# Reshaping a minibinder against a fungal NodB homology protein

The target is a NodB homology domain-containing protein from a fungus of uncertain classification (Fungi incertae sedis), and the sequence used here may be a single domain of it. The binding site spans a helix, a short strand and nearby loops.

Target sequence: MAGTGTCTTCRPESCETCWETCGICPQPSDVKACPTPNNIGLTFDDGPGEHTPELLDILAAHNIKATFCVIGVLLQQPSHALTLKRIHDEGHTLCSHTWSHQHLMSLTNEEIVSELKTTEDLIVKITGVRPRYVRPPFGEVDDRVRAVMEAMDYKVLMWNL

The starting minibinder, 70 residues long: RSSIAALARRVRLPLPRGDRPYDVALLVFPDDDGDTFTVYLIYQDADDGSIVEIRKATMDEAALRRLLRQ

Predicted starting complex, target first:
Amino acid sequence: MAGTGTCTTCRPESCETCWETCGICPQPSDVKACPTPNNIGLTFDDGPGEHTPELLDILAAHNIKATFCVIGVLLQQPSHALTLKRIHDEGHTLCSHTWSHQHLMSLTNEEIVSELKTTEDLIVKITGVRPRYVRPPFGEVDDRVRAVMEAMDYKVLMWNL
Amino acid sequence: RSSIAALARRVRLPLPRGDRPYDVALLVFPDDDGDTFTVYLIYQDADDGSIVEIRKATMDEAALRRLLRQ
């Protein structure tokens, strides 16, 4: 049973491994990042989308920072690109969710590289920074896909909210 | 720092019209009165994680605990 860990609170100073105290039990080879000491590991995979600005308003109102794992193809729309810039400027963490949200284990290594590189380049064009994290679509990753991601200097971020 | 969300959790809630459940992210904030909580229900598509709806509710602790057991 995947994701069997439990979590009521993930405090930055007590997140010794930055894993599953918030409800997911990753494999030992997976690395979950604690982006900042006061981040509770809140992550959203939608975006940016139609409702992302409303979510950003809620987070700002409560002084909460989160990680946004963004789908590259969505950034071709100017309104979504502006939302990505807002995510960055408001102090949230950026994470790649690939270009087109495919099942990565069904792709060749070259196709995985293309999914990641195309997304990375557009994020850099919009925000000026390269994301350091990737979250696989559907939470699906095996040792081959991890190796490609790690060779491209990404850390794999599994679902923890 | 002490004012960050008291709880961020995921639950799975079937919608009456949906043919698949949604993953719902809950952001829970204690209200000033000490008796109720403001809860944001962020409905996400289970396959791609996109936010399809955000709802806001006020509930007491008993209702919140029932929701969290989902």
């Amino acid at each position: 049973m995947a994701g069997t860990g439990t979590c009521t609170t993930c405090r930055p100073e007590s997140c010794e491994t930055c894993w599953e105290t918030c409800g997911i039990c990753p494999q030992p080879s997976d690395v979950k990042a604690c982006p900042t000491p006061n981040n509770i590991g809140l992550t959203f995979d939608d975006g940016p989308g139609e409702h992302t600005p409303e979510l950003l308003d809620i987070l700002a109102a409560h002084n909460i920072k989160a990680t946004f794992c963004v789908i590259g193809v969505l950034l071709q729309q100017p309104s979504h690109a502006l939302t990505l810039k807002r995510i960055h400027d408001e102090g949230h963490t950026l994470c790649s969710h690939t270009w087109s949200h495919q099942h990565l284990m069904s792709l060749t290594n070259e196709e995985i590289v293309s999914e990641l590189k195309t997304t990375e380049d557009l994020i850099v064009k919009i925000t000026g920074v390269r994301p350091r994290y990737v979250r696989p679509p559907f939470g699906e990753v095996d040792d081959r896909v991890r190796a490609v991601m790690e060779a491209m200097d990404y850390k794999v971020l599994m679902w923890n909210l | 720092r002490s004012s960050i969300a008291a709880l961020a959790r995921r639950v799975r809630l079937p919608l009456p019209r949906g043919d698949r459940p949604y993953d719902v992210a809950l952001l829970v904030f204690p209200d000033d009165d000490g008796d109720t909580f403001t809860v944001y229900l962020i409905y996400q598509d289970a396959d791609d994680g996109s936010i399809v709806e955000i709802r806001k509710a006020t509930m007491d602790e008993a209702a919140l605990r029932r929701l969290l057991r989902q």

Each step makes one replacement in the best design so far. All structures and binding changes come from computer prediction, with nothing measured in a lab. The binder's modelled pose shifts in every variant that can be placed confidently, so explanations based on individual contacts are inferences.

## 1. What happens when Phe29 loses its ring?

F29A is disfavored by the calculation. On the binder's second strand, Phe29 rests against target His62 and Ile64, while alanine keeps only His62. A methyl group is probably too short to span both.

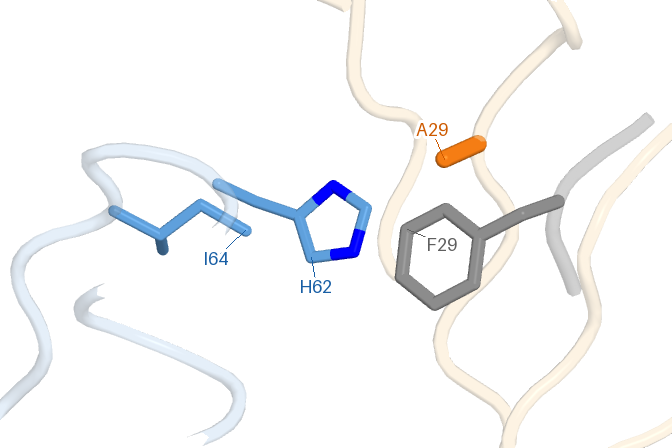
F29A beside target His62 and Ile64, with the old side chain gray, the new one orange and target residues blue. Dashes in these pictures mark polar contacts in a single prediction; a bond that most other predictions lack is treated as absent in the text.

## 2. Does valine suit position 8?

A8V is predicted to be tolerated, with no gain. Ala8, on the binder's first strand, grazes target Ile40 and Leu42. Valine sits more fully against Leu42, but that makes little difference, and alanine stays.

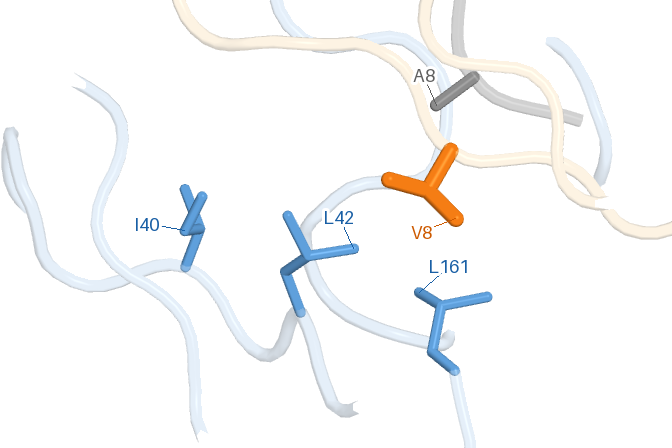
A8V with target Ile40, Leu42 and Leu161.

## 3. How does an aromatic ring fare at position 27?

L27F is predicted to be severely damaging. Leu27, on the binder's second strand, lies against target Leu42, and with phenylalanine the binder cannot be placed reliably. Both side chains are hydrophobic, so the ring's size or shape may be the problem.

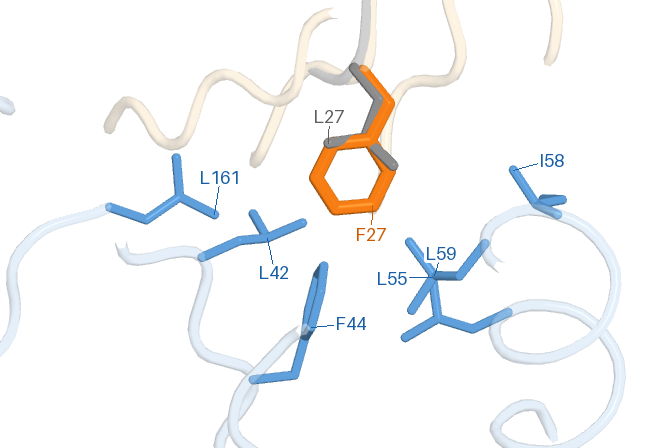
L27F laid onto the earlier pose, with target Leu42, Phe44, Leu55, Ile58, Leu59 and Leu161.

## 4. Can leucine stand in for Ile54?

I54L is expected to hurt. From the binder's fourth strand, Ile54 meets Glu54, Leu55 and Ile58 on the target helix, whereas leucine retains only Glu54. The two are isomers, which suggests that isoleucine's branch near the backbone matters for the fit.

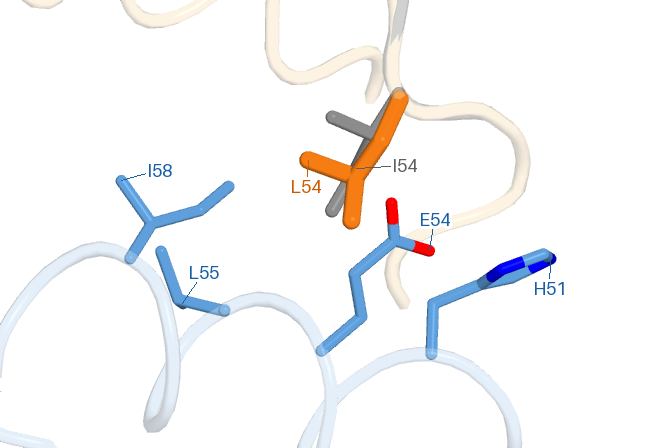
I54L with target His51, Glu54, Leu55 and Ile58.

## 5. What does glutamine do at the N-terminus?

R1Q leaves the prediction about the same and is not kept. Neither arginine nor glutamine makes a steady target contact from the binder's opening loop, so this side chain's charge seems dispensable.

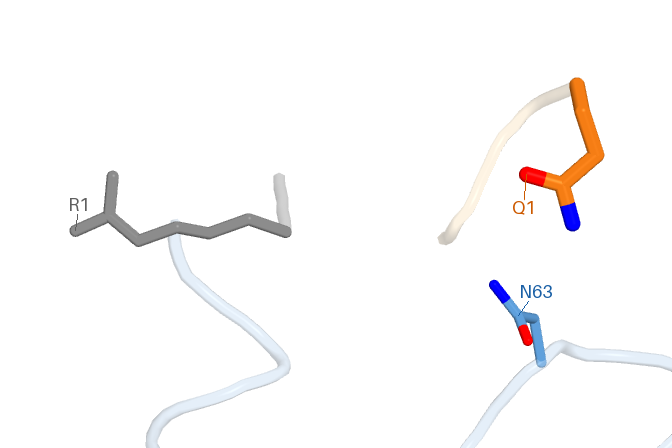
R1Q with target Asn63, the old binder laid onto the new pose.

## 6. What if Ser3 becomes hydrophobic?

The calculation is indifferent to S3L, so serine stays. Ser3, in the same loop, has no consistent partner, while leucine brushes target Ala33. Elsewhere, binder Ile51 loses its contact with target Leu55.

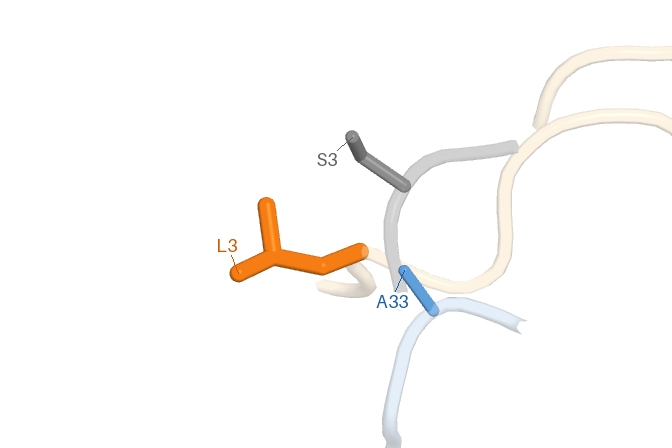
S3L with target Ala33, the old binder laid onto the new pose.

## 7. Does tyrosine suit position 1?

R1Y is predicted to be neutral. Unlike the binder's unengaged Arg1, tyrosine leans on target Asn38, and binder Ala8 gains a contact with target Leu161. These additions bring no clear advantage, and the replacement is dropped.

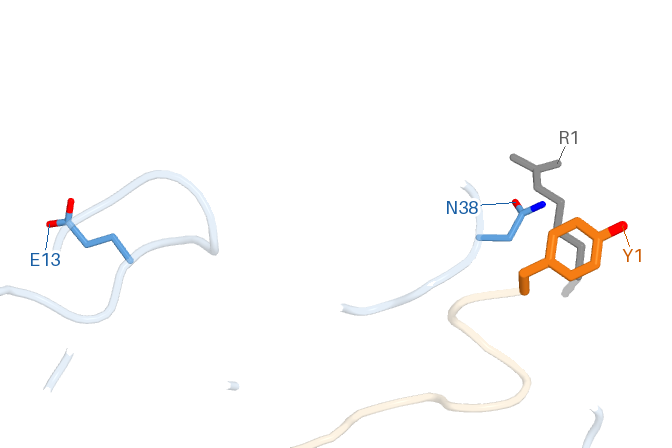
R1Y with target Glu13 and Asn38.

## 8. How does a polar side chain fare at position 54?

I54N is predicted to destabilize the complex. Asparagine forms a hydrogen bond to target Glu54 but gives up isoleucine's packing against target Glu54, Leu55 and Ile58. The bond apparently cannot repay the lost nonpolar contact.

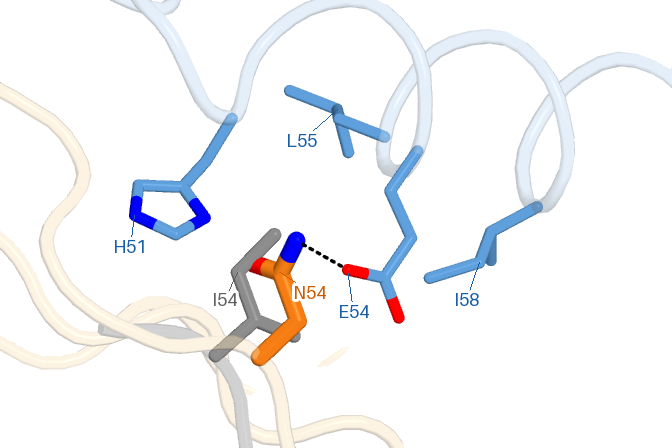
I54N with target His51, Glu54, Leu55 and Ile58.

## 9. What does a charge do at position 27?

The calculation strongly disfavors L27K. Where leucine lay against target Leu42, lysine leaves the binder without a dependable pose. Burying a charge there is probably costly, and together with L27F this suggests that both shape and hydrophobicity count.

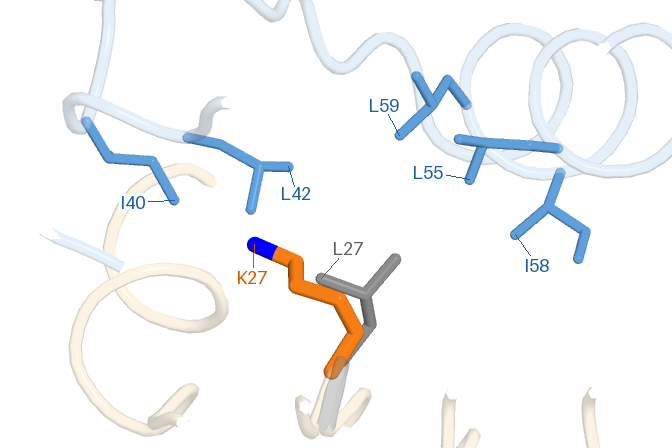
L27K laid onto the earlier pose, with target Ile40, Leu42, Leu55, Ile58 and Leu59.

## 10. What if Phe29 gains a hydroxyl?

F29Y is expected to hurt badly. Phenylalanine spans target His62 and Ile64, but the tyrosine variant has no trustworthy placement. The hydroxyl may lack room or a hydrogen-bond partner, though there are no reliable contacts to confirm either.

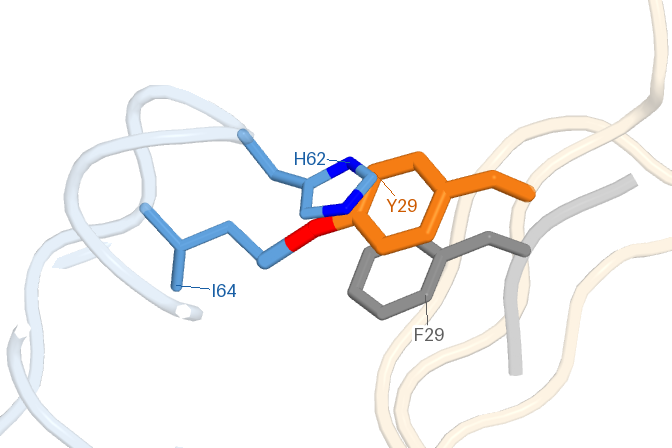
F29Y with target His62 and Ile64.

## 11. Does lysine suit position 54?

I54K is predicted to destabilize the complex greatly. Isoleucine's fit against the target helix gives way to an uncertain pose. Lysine could in principle pair with target Glu54, but all three replacements here point to a need for closely fitted hydrophobic packing.

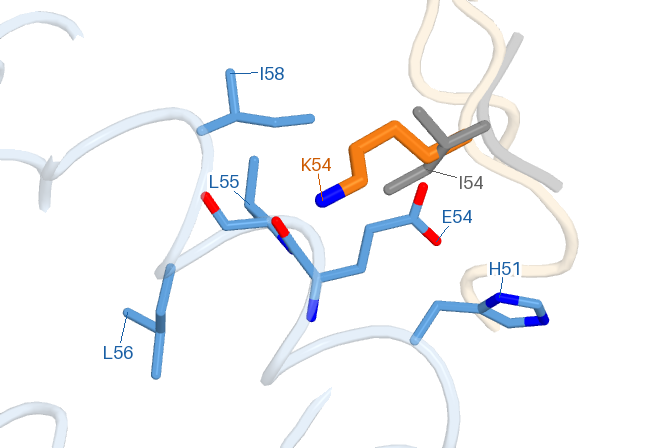
I54K laid onto the earlier pose, with target His51, Glu54, Leu55, Leu56 and Ile58.

## 12. Can leucine stand in for Ile4?

I4L is predicted to be tolerated, without benefit, and is not kept. Ile4, in the binder's opening loop, has no steady partner, while leucine skims target Asp30 and Lys32. Elsewhere, binder Gly49 gains a backbone hydrogen bond to target Asp46.

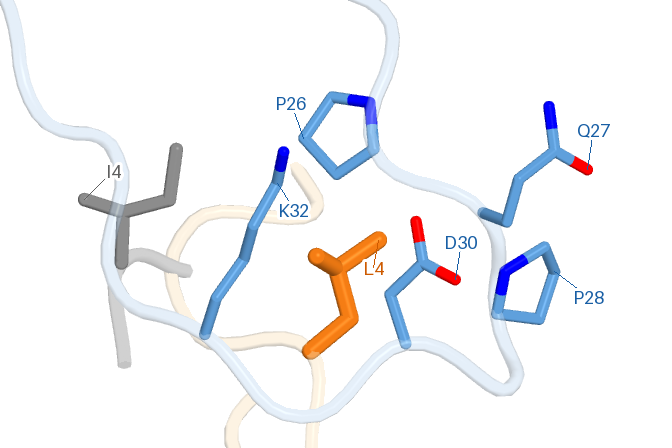
I4L with target Pro26, Gln27, Pro28, Asp30 and Lys32, the old binder laid onto the new pose.

## 13. How does tyrosine fare at position 42?

I42Y is heavily disfavored by the calculation. Ile42, on the binder's third strand, presses against target Phe44, and with tyrosine no convincing pose emerges. A larger ring with a polar tip may not fit this nonpolar spot.

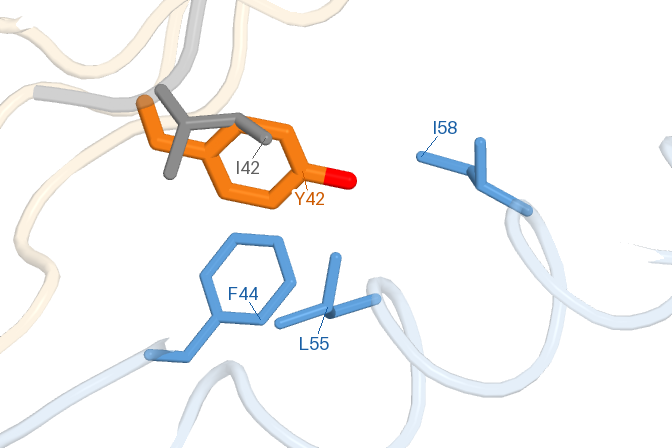
I42Y with target Phe44, Leu55 and Ile58.

## 14. What does lysine do at position 29?

F29K is predicted to be damaging. Like alanine, lysine holds on to target His62 but loses Ile64. Of the side chains tried here, only phenylalanine is seen to reach both, plausibly because it is both large and wholly nonpolar.

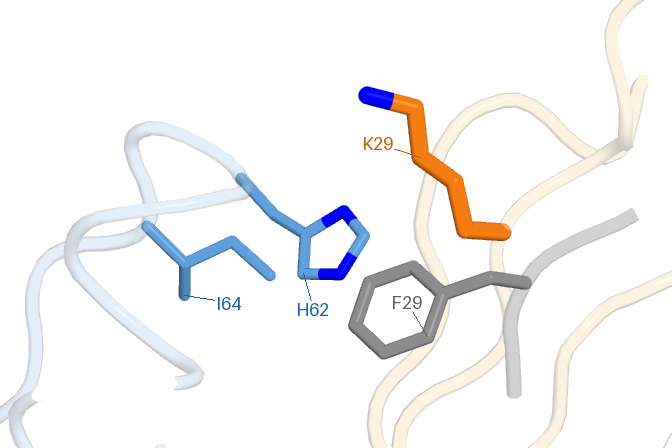
F29K with target His62 and Ile64.

## 15. What if Arg10 becomes aromatic?

R10Y is expected neither to help nor to hurt, so arginine stays on the binder's first strand. Both residues hydrogen-bond to the backbone of target Thr43, which may explain the tie. Tyrosine also meets target Leu161, and binder Gly49 again bonds to target Asp46.

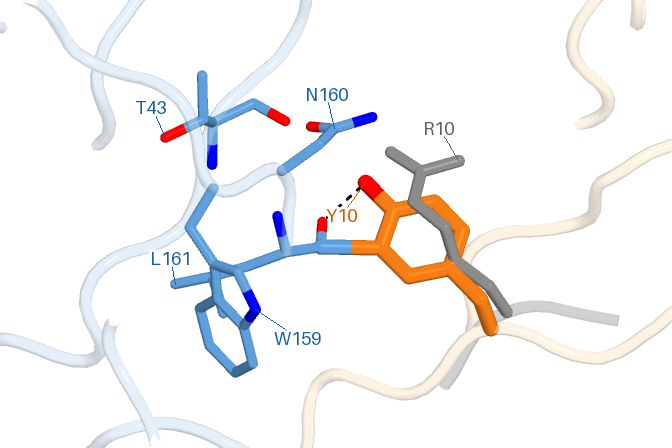
R10Y with target Thr43, Trp159, Asn160 and Leu161.

## 16. Does valine suit position 25?

A25V is predicted to stabilize the complex, and the variant becomes the best design so far. Ala25, on the binder's second strand, only just reaches target Phe44, whereas valine settles against it. The two extra methyl groups likely fill spare room beside the ring that binder Ile42 also contacts.

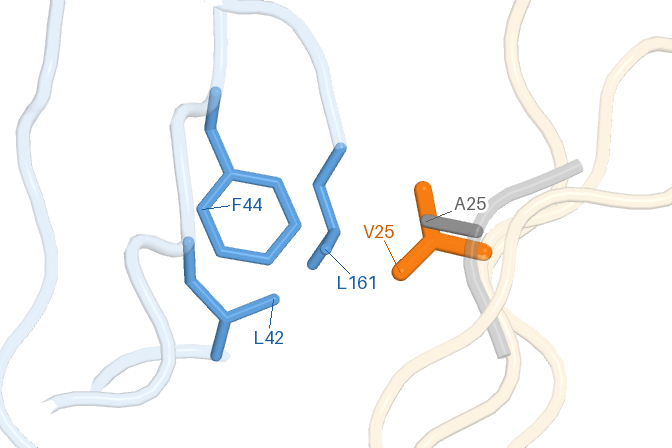
A25V with target Leu42, Phe44 and Leu161.

## 17. What happens when Ser50 loses its side chain?

S50G, added to A25V, is favored by the calculation and carried forward. Serine and glycine in this binder loop both touch target Asp46 only lightly, so the contacts do not explain the gain. Glycine may allow a backbone turn that is harder for serine.

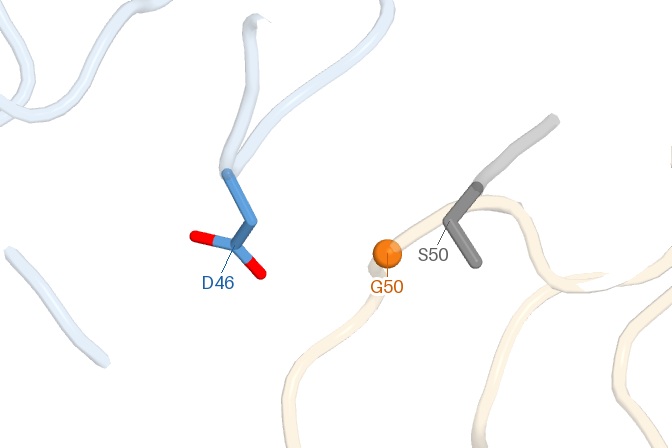
S50G with target Asp46.

## 18. How does leucine fare at position 5?

A5L makes no appreciable difference to the prediction and is left out. Ala5, in the binder's opening loop, has no lasting contact, while leucine rests on target Thr36. Once more, a new contact from this loop adds little.

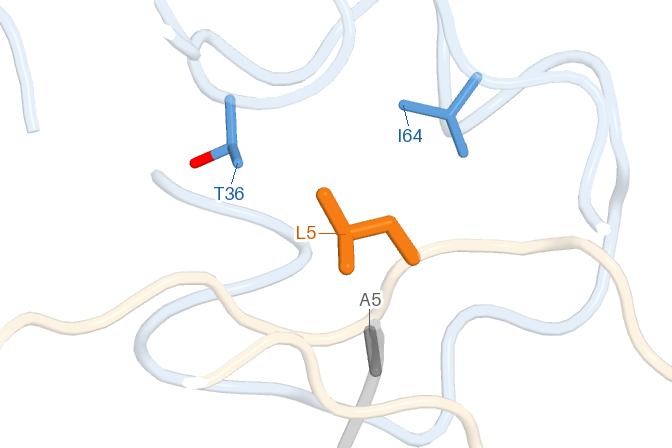
A5L with target Thr36 and Ile64, the old binder laid onto the new pose.

## 19. What does histidine do at position 48?

D48H, added to A25V and S50G, is predicted to be advantageous and is kept. This binder loop position makes only glancing contact with target Asp46 before and after. Removing a negative charge near that aspartate may ease repulsion, though the contacts alone do not show why it helps.

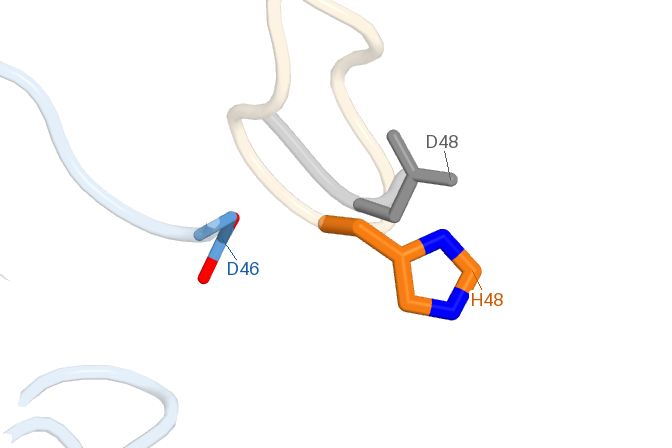
D48H with target Asp46.

## What this target wants from a binder

The best design overall carries A25V, S50G and D48H. The calculation favors it strongly over the start and models its interface with confidence.

Final sequence: RSSIAALARRVRLPLPRGDRPYDVVLLVFPDDDGDTFTVYLIYQDADHGGIVEIRKATMDEAALRRLLRQ

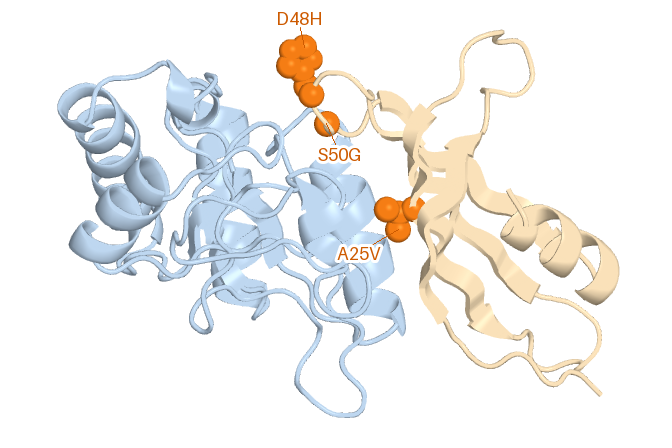
The whole final complex, with the target pale blue, the binder pale orange and the side chains changed by A25V, S50G and D48H as orange spheres.

The predictions favor a closely fitted hydrophobic face on the binder's strands. Binder Val25 and Ile42 share target Phe44, binder Leu27 meets target Leu42, and binder Ile54 lies against target Glu54, Leu55 and Ile58. Branched aliphatic side chains do best at all four positions, while binder position 29 favors phenylalanine across target His62 and Ile64.

Around them, binder Ala8 and Arg10 rest on target Leu161, and each tolerates the one alternative tried. Binder Tyr40 contacts target Ile58, binder Ile51 meets target His51 and Leu55, and binder Val52 makes a backbone hydrogen bond to that histidine, though these three positions are untested. Near target Asp46, the predictions favor histidine over aspartate at binder position 48 and glycine over serine at 50, flanking the backbone hydrogen bond from Gly49.

The calculations argue against lysine at binder positions 27, 29 and 54, against phenylalanine at 27 or tyrosine at 29 and 42, and against alanine at 29 or asparagine and even leucine at 54. Extra contacts from the N-terminal loop bring no clear gain. What they favor is keeping the hydrophobic side chains that already fit, adding modest bulk beside target Phe44, and presenting a less acidic, glycine-rich loop to target Asp46.